Swapping side chains on a minibinder for a single-stranded DNA-binding protein

The target is a single-stranded DNA-binding protein from Actinomycetota.

Target sequence: MATRETSIPEPGPFDCNLGVLVGELSSDPRPLDLESGSVLLRYEVTVRDGDTTDTVPVVRFDPTASEASLRAGARVAVVGRVRRRFFSAGGATVSRTEVVADHVVSVRNRKRVARLLGSTLIRLEAAAG

Starting binder: MRFRVSVDVPEDGPAVHTAEVELDDDDDAWLLVAVTRRGDRVRALILYDVNGTDLKLRLLEIENAEFDGDRVTIDFELD

Here is the predicted structure of the unmutated complex.
């Protein structure tokens, strides 16, 4: 296939927060309307690696229509950052570790996944030096 | 399983190109490869599914890349 034009990555800072998941949605995404009028979409992504199975909470702010149409059983690639969020529940402070996704892409969408792999590799190269 | 992929990757920078390779039309097996180049150092990020049930992601350092101008040919093995 024809190659796309590329850019030279900027030198990054020493800090890196990059989360990459490839796996399957184990439940339908759950929307939450925020007071600002923005939409938060919550996913559960199950990743299997040999004997290990991890289900990772993923949040996506203001998702695209394509991202919002995904359902349980969809096989996806997710790129984003890992964070620990604090909030109040029942008068107590609670925390949740999650991936804040920049992208949630079905692996059936070959073109989008290919672009995601390319951009992810550039980010990894910049972080590795 | 061994693969041979050729992509255009300019030598003047960390450029990334992706190639889509269908393994078998009768099976939903497939492989996507992103390639970067910095001088003679070539790396590949590979997302694949050869059995229809398990997605796999591999980051490889390619030690035997062949160069013809901007064209890079790589050989690699996947399980």
């Amino acid at each position: 296939m024809a190659t796309r034009e590329t850019s030279i990555p900027e030198p990054g800072p020493f800090d890196c927060n990059l989360g990459v998941l490839v796996g399957e949605l184990s439940s339908d995404p759950r929307p939450l309307d925020l007071e600002s009028g923005s939409v938060l979409l919550r996913y559960e992504v199950t990743v299997r690696d040999g004997d290990t199975t991890d289900t990772v909470p993923v949040v996506r702010f203001d998702p695209t229509a394509s991202e919002a149409s995904l359902r349980a059983g969809a096989r996806v690639a997710v790129v984003g950052r890992v964070r620990r969020r604090f909030f109040s529940a029942g008068g107590a402070t609670v925390s949740r570790t999650e991936v804040v996704a920049d992208h949630v892409v079905s692996v059936r969408n070959r073109k989008r996944v290919a672009r995601l792999l390319g951009s992810t590799l550039i980010r990894l190269e910049a972080a590795a030096g | 399983m061994r693969f041979r992929v050729s992509v255009d990757v300019p030598e003047d920078g960390p450029a990334v190109h992706t190639a889509e390779v269908e393994l078998d039309d009768d099976d939903d097996a497939w492989l996507l490869v992103a390639v970067t180049r910095r001088g003679d150092r070539v790396r590949a990020l590979i997302l694949y599914d050869v059995n229809g049930t398990d997605l796999k992601l591999r980051l490889l350092e390619i030690e035997n890349a062949e160069f013809d101008g901007d064209r890079v040919t790589i050989d690699f093995e996947l399980d």

All structures and binding effects here come from computation, not from experiment.

What does P14→V do in the binder's second strand? Result: The modelled interaction gets much weaker. P14 has no steady target contact, and the valine design has no reliable pose, so contacts cannot explain the drop. Only improvements are carried forward, so the starting binder remains the parent sequence, the best design so far.

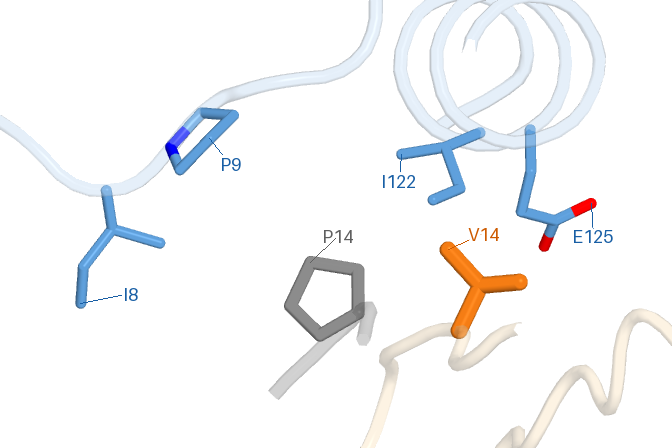
P14→V near target I8, P9, I122 and E125, with the old side chain gray, the new one orange and target residues blue. Throughout, dashed lines are the polar contacts of just the one model drawn; a bond that most other predictions lack is treated as absent in the text.

How does L55→Y fare in the fifth strand? Result: It weakens the modelled interaction. Leucine packs against target V22, R75 and V107, while tyrosine keeps only the last two. Binder D49 also loses its salt bridge to target R75. The ring may fit this patch less well than a branched chain.

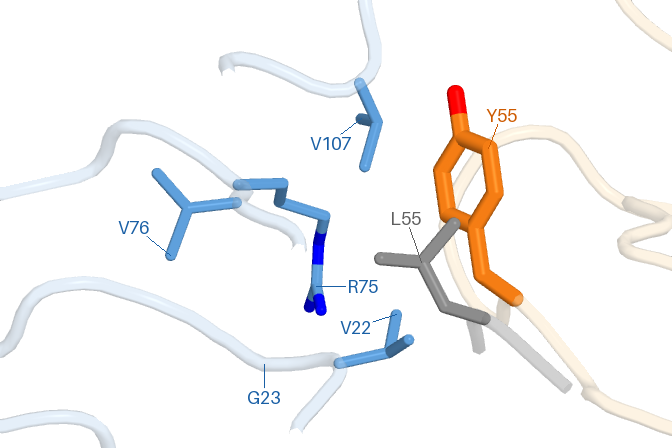
L55→Y with target V22, R75 and V107.

What about L47→W, in the fourth strand? Result: The modelled interaction is far weaker. L47 sits against hydrophobic target residues V22 and L117. With tryptophan the binder cannot be placed with confidence, perhaps because the side chain is too large for that space.

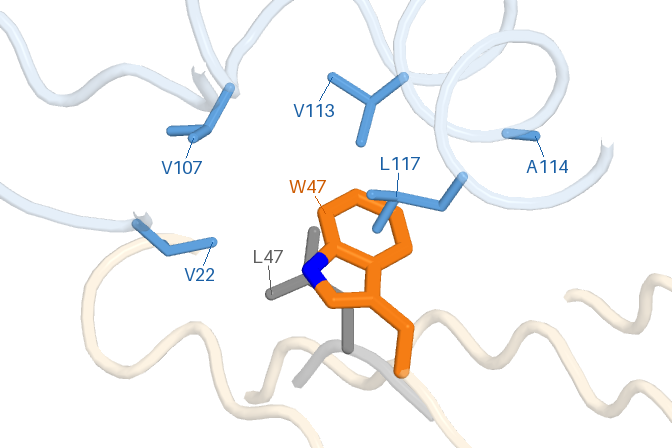
L47→W among target V22, V107, V113 and L117.

What happens when E20→D, L45→Y and L57→Y come together? Result: The modelled interaction weakens sharply. In the parent sequence, E20 forms a salt bridge with target R110, L45 packs against target L117, T120 and L121, and L57 meets target V22. The new design has no dependable pose. A shorter acid or either bulky ring could be responsible.

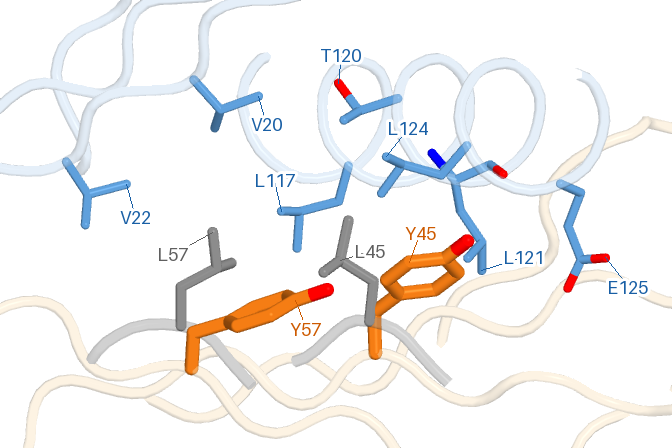
L45→Y and L57→Y overlaid on the parent sequence's pose, near target V22, L117, T120 and L121.

How does L57→F do by itself? Result: Again the modelled interaction is much weaker. Leucine's contact with target V22 gives way to an uncertain pose. Phenylalanine is also hydrophobic, so shape or size probably matters at this fifth-strand position.

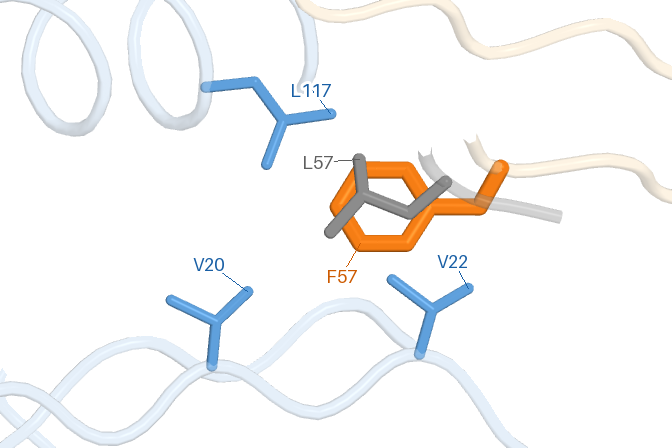
L57→F beside target V20, V22 and L117.

What does V35→I change in the third strand? Result: The modelled interaction stays about the same. Both side chains only graze target L121, so the extra carbon seems to add little. The parent sequence keeps valine.

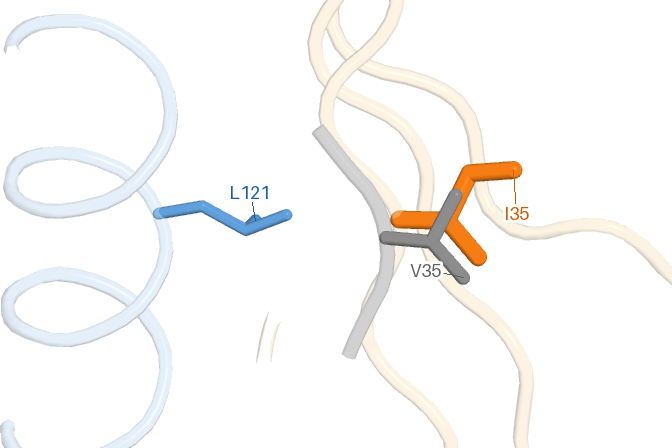
V35→I near target L121.

And R41→Y, in the fourth strand? Result: The modelled interaction gets weaker. Arginine brushes target E125 and G129, whereas tyrosine makes no lasting contact. Losing a positive charge near the acidic E125 may be part of the cost.

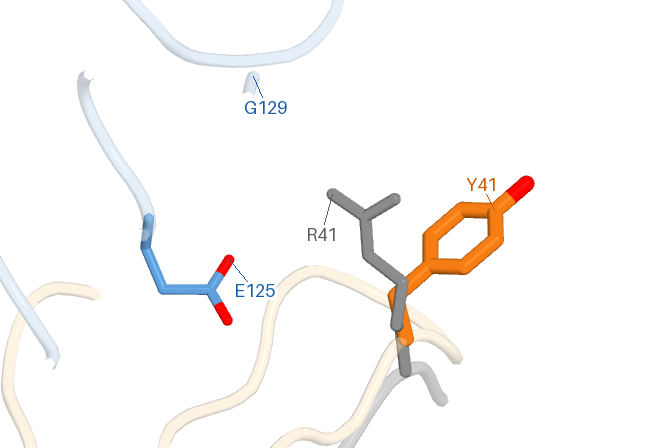
R41→Y near target E125 and G129.

How does L57→V compare? Result: The modelled interaction falls off steeply. Where leucine meets target V22, valine leaves no trustworthy pose. Since smaller and larger replacements both do poorly, leucine's particular shape may be needed, either for that contact or for the binder's own fold.

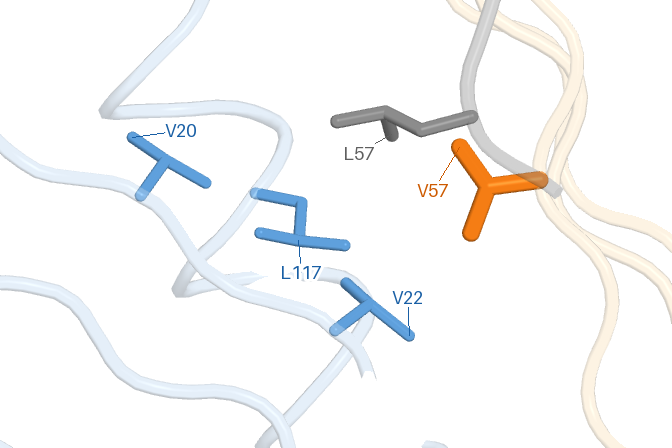
L57→V beside target V20, V22 and L117.

What comes of D8→T, in the first strand? Result: This design has a weaker modelled interaction. Neither residue holds a steady target contact. Elsewhere, binder R38 gains a salt bridge to target E125 and binder L32 loses target L117, which offers no clear explanation.

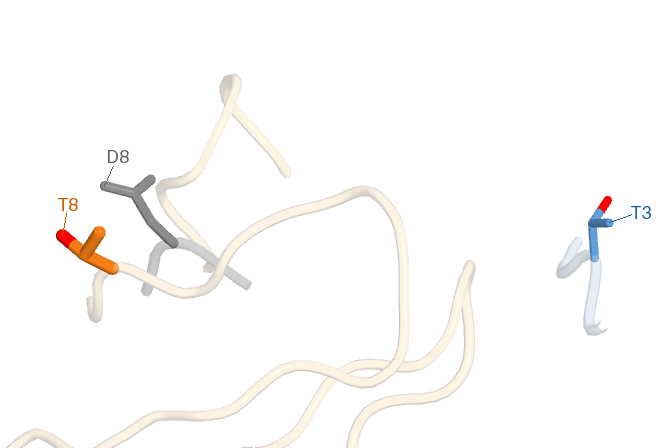
D8→T near target T3.

What does T36→S do in the third strand? Result: The modelled interaction gets stronger. Like threonine, serine packs against target L121 and E125 and hydrogen bonds to E125, so the methyl group appears dispensable. The contacts do not explain the gain. Binder L32 loses target L117 here too, so that loss alone is a poor guide. This design becomes the parent sequence.

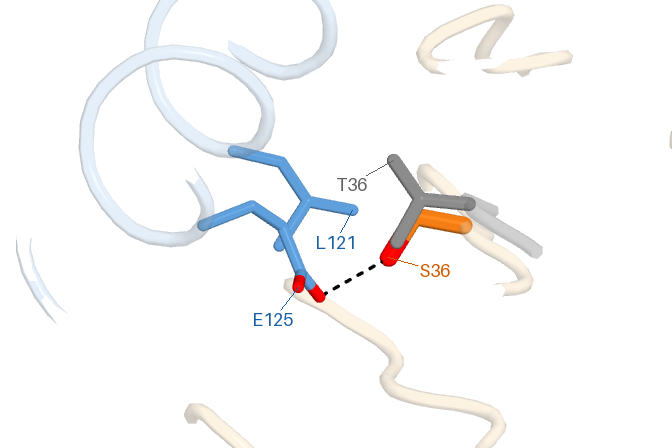
T36→S against target L121 and E125.

How does V16→E play out in the second strand? Result: It makes the modelled interaction weaker. Valine packs against G118 and I122 on the target's helix, while glutamate barely reaches I122. A charged group probably suits this nonpolar patch poorly.

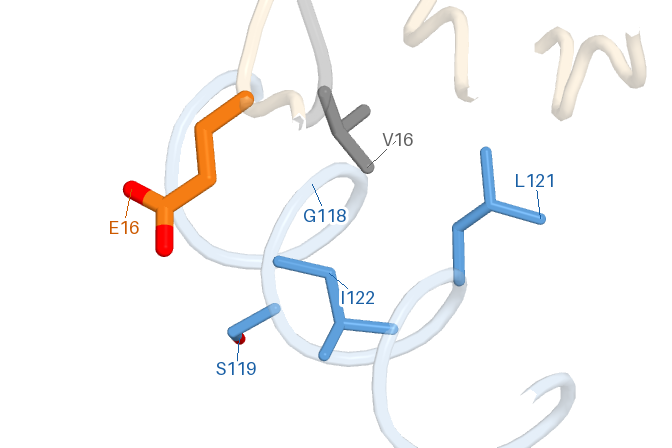
V16→E near target G118, L121 and I122.

What if P14→V, T18→V and L32→A are combined? Result: The modelled interaction strengthens. The binder shifts its pose, and position 14, which only skimmed target I122, now packs against target I8, G118 and I122. It also makes a backbone hydrogen bond with target T6; valine, unlike proline, has an amide hydrogen to offer. Position 18 moves from target A114 to R110, and position 32 from target R110 and V113 to A114.

Binder D28 gains a salt bridge to target R110, while binder D49 loses its bridge to target R75. The smaller alanine may let the helix settle differently, but no one swap can take the credit, and P14→V alone did badly in the starting binder. All three enter the parent sequence.

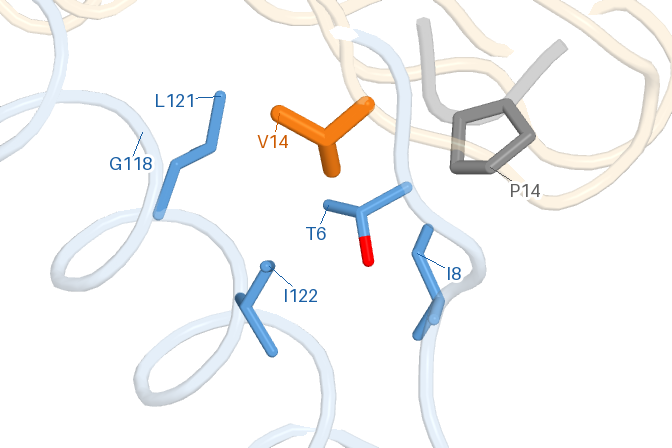
P14→V with target T6, I8, G118 and I122.

What do P10→N, R38→Y and L55→I do together? Result: The modelled interaction becomes far weaker. In a binder loop, N10 adds hydrogen bonds to target E5, which proline only packed against. I55 keeps leucine's three partners. However, Y38 gives up arginine's hydrogen bond to the backbone of target G129, and binder L57 loses target V22. Those losses may outweigh the new bonds, though the swaps cannot be judged separately.

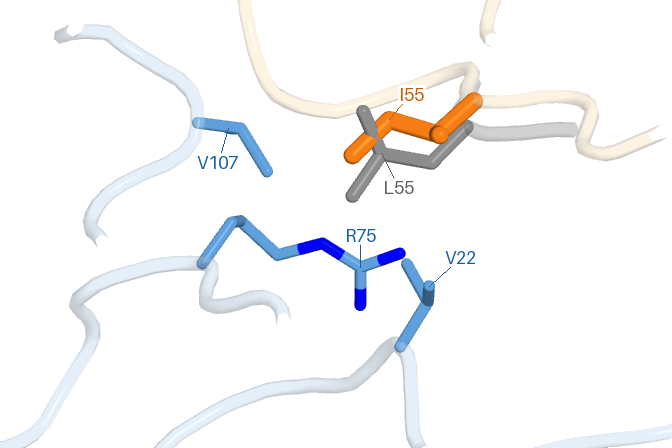
L55→I with target V22, R75 and V107.

How about H17→I, A34→V and R38→K? Result: A much weaker modelled interaction follows. In the parent sequence, H17 touches target M1, A34 lies against target L117 and L121, and R38 bonds to target G129. The new design has no convincing pose. Valine might crowd the helix at position 34, but either other swap could also be the cause.

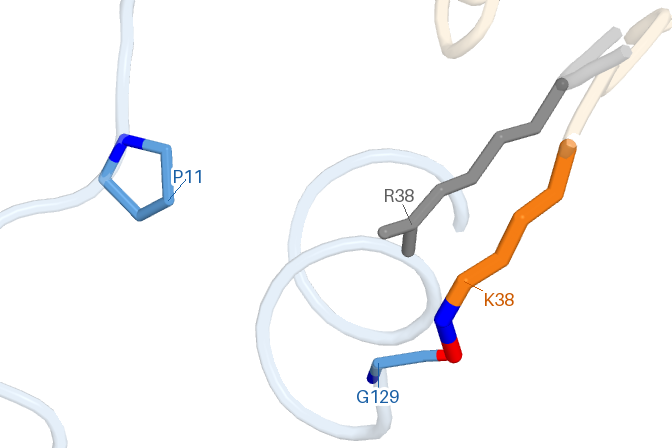
R38→K near target P11 and G129.

What does V16→E do in the current parent sequence? Result: This time the modelled interaction is essentially unchanged. Since the pose shifted, V16 touches target A114 and makes backbone hydrogen bonds with target T3 and R4. Glutamate instead packs against target R4, A114, R115 and G118. The nearby arginines may make its charge easier to accommodate than before. Valine stays.

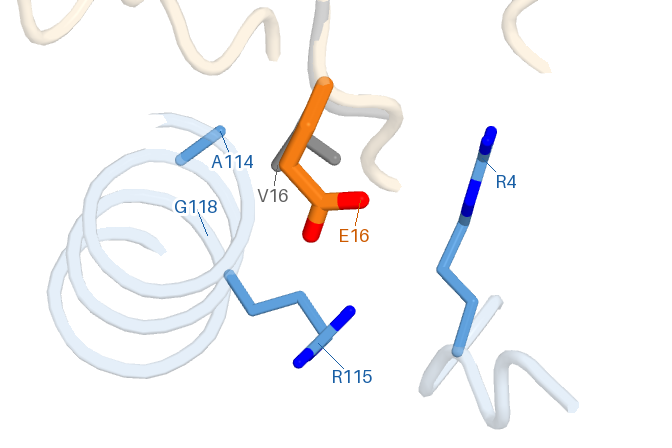
V16→E among target R4, A114, R115 and G118.

What is the effect of V33→M in the third strand? Result: The modelled interaction grows stronger. Valine only just touches target L117, and methionine only just touches target A114 and L117, so the benefit is probably indirect. Binder V18 gains target K111, binder A32 gains target V113, and the salt bridge from binder D49 to target R75 returns. Some contacts go, including the bridge from binder D28 to target R110. M33 joins the parent sequence.

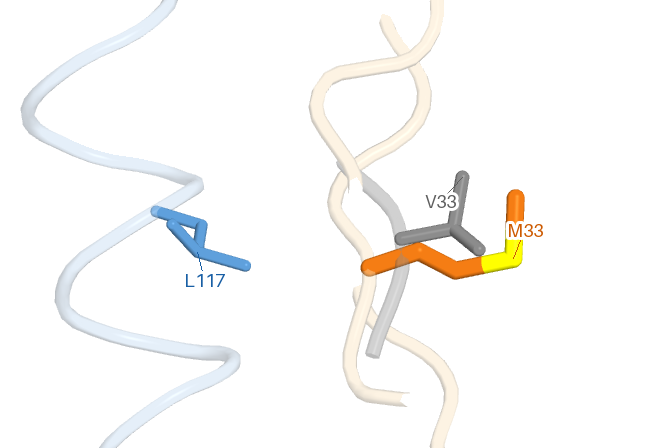
V33→M near target L117.

How does L55→F turn out? Result: The modelled interaction gets weaker. Of leucine's partners, target V22, R75 and V107, phenylalanine keeps only V107. As with tyrosine, binder D49 loses its salt bridge, which suggests that rings fit this corner poorly.

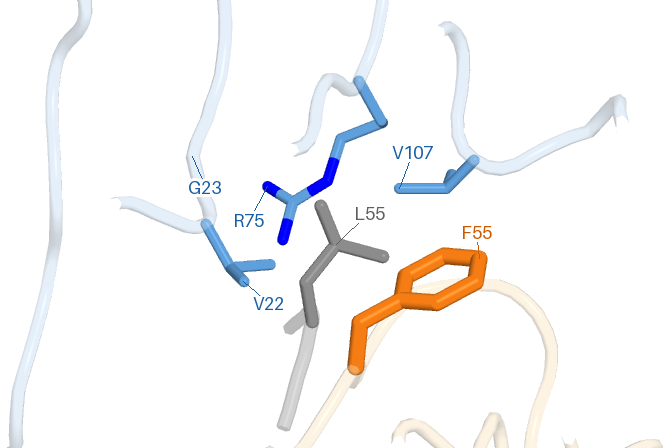
L55→F with target V22, R75 and V107.

The best design overall carries P14→V, T18→V, L32→A, V33→M and T36→S. Its modelled interaction is much stronger than the starting binder's, and its interface is predicted with confidence.

Final binder: MRFRVSVDVPEDGVAVHVAEVELDDDDDAWLAMAVSRRGDRVRALILYDVNGTDLKLRLLEIENAEFDGDRVTIDFELD

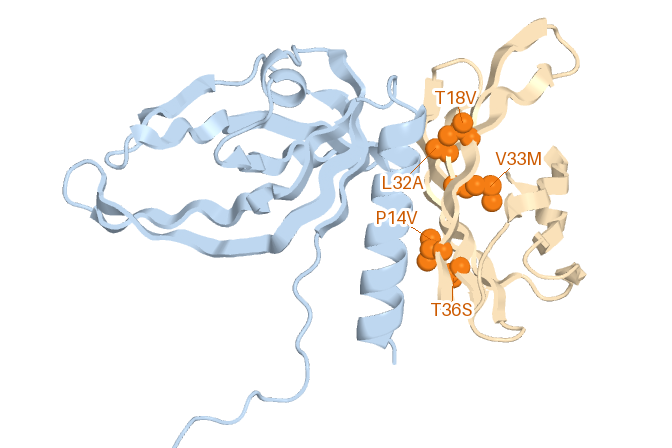
The final complex, with the target pale blue, the binder pale orange and the changed side chains as orange spheres.

For this target, the predictions favor small to medium nonpolar side chains along the helical stretch from R110 to E125. Binder V14, V16 and V18 line it from one strand and A32 and A34 from the next, with M33 alongside, though V14, V18 and A32 were only shown to help as a set. Binder L45 covers target L117, T120 and L121, L47 and L55 meet target V22, and W30 lies against target V107 and R110.

Around that core, the predictions favor complementary polar groups: acids at binder positions 20 and 49 for target R110 and R75, and a serine at 36 and an arginine at 43 for target E125. They argue against aromatic rings at binder positions 41, 47, 55 and 57, and against shrinking L57 to valine. Glutamate at 16 is at best neutral, and like valine at 14, its predicted effect depends on the rest of the binder.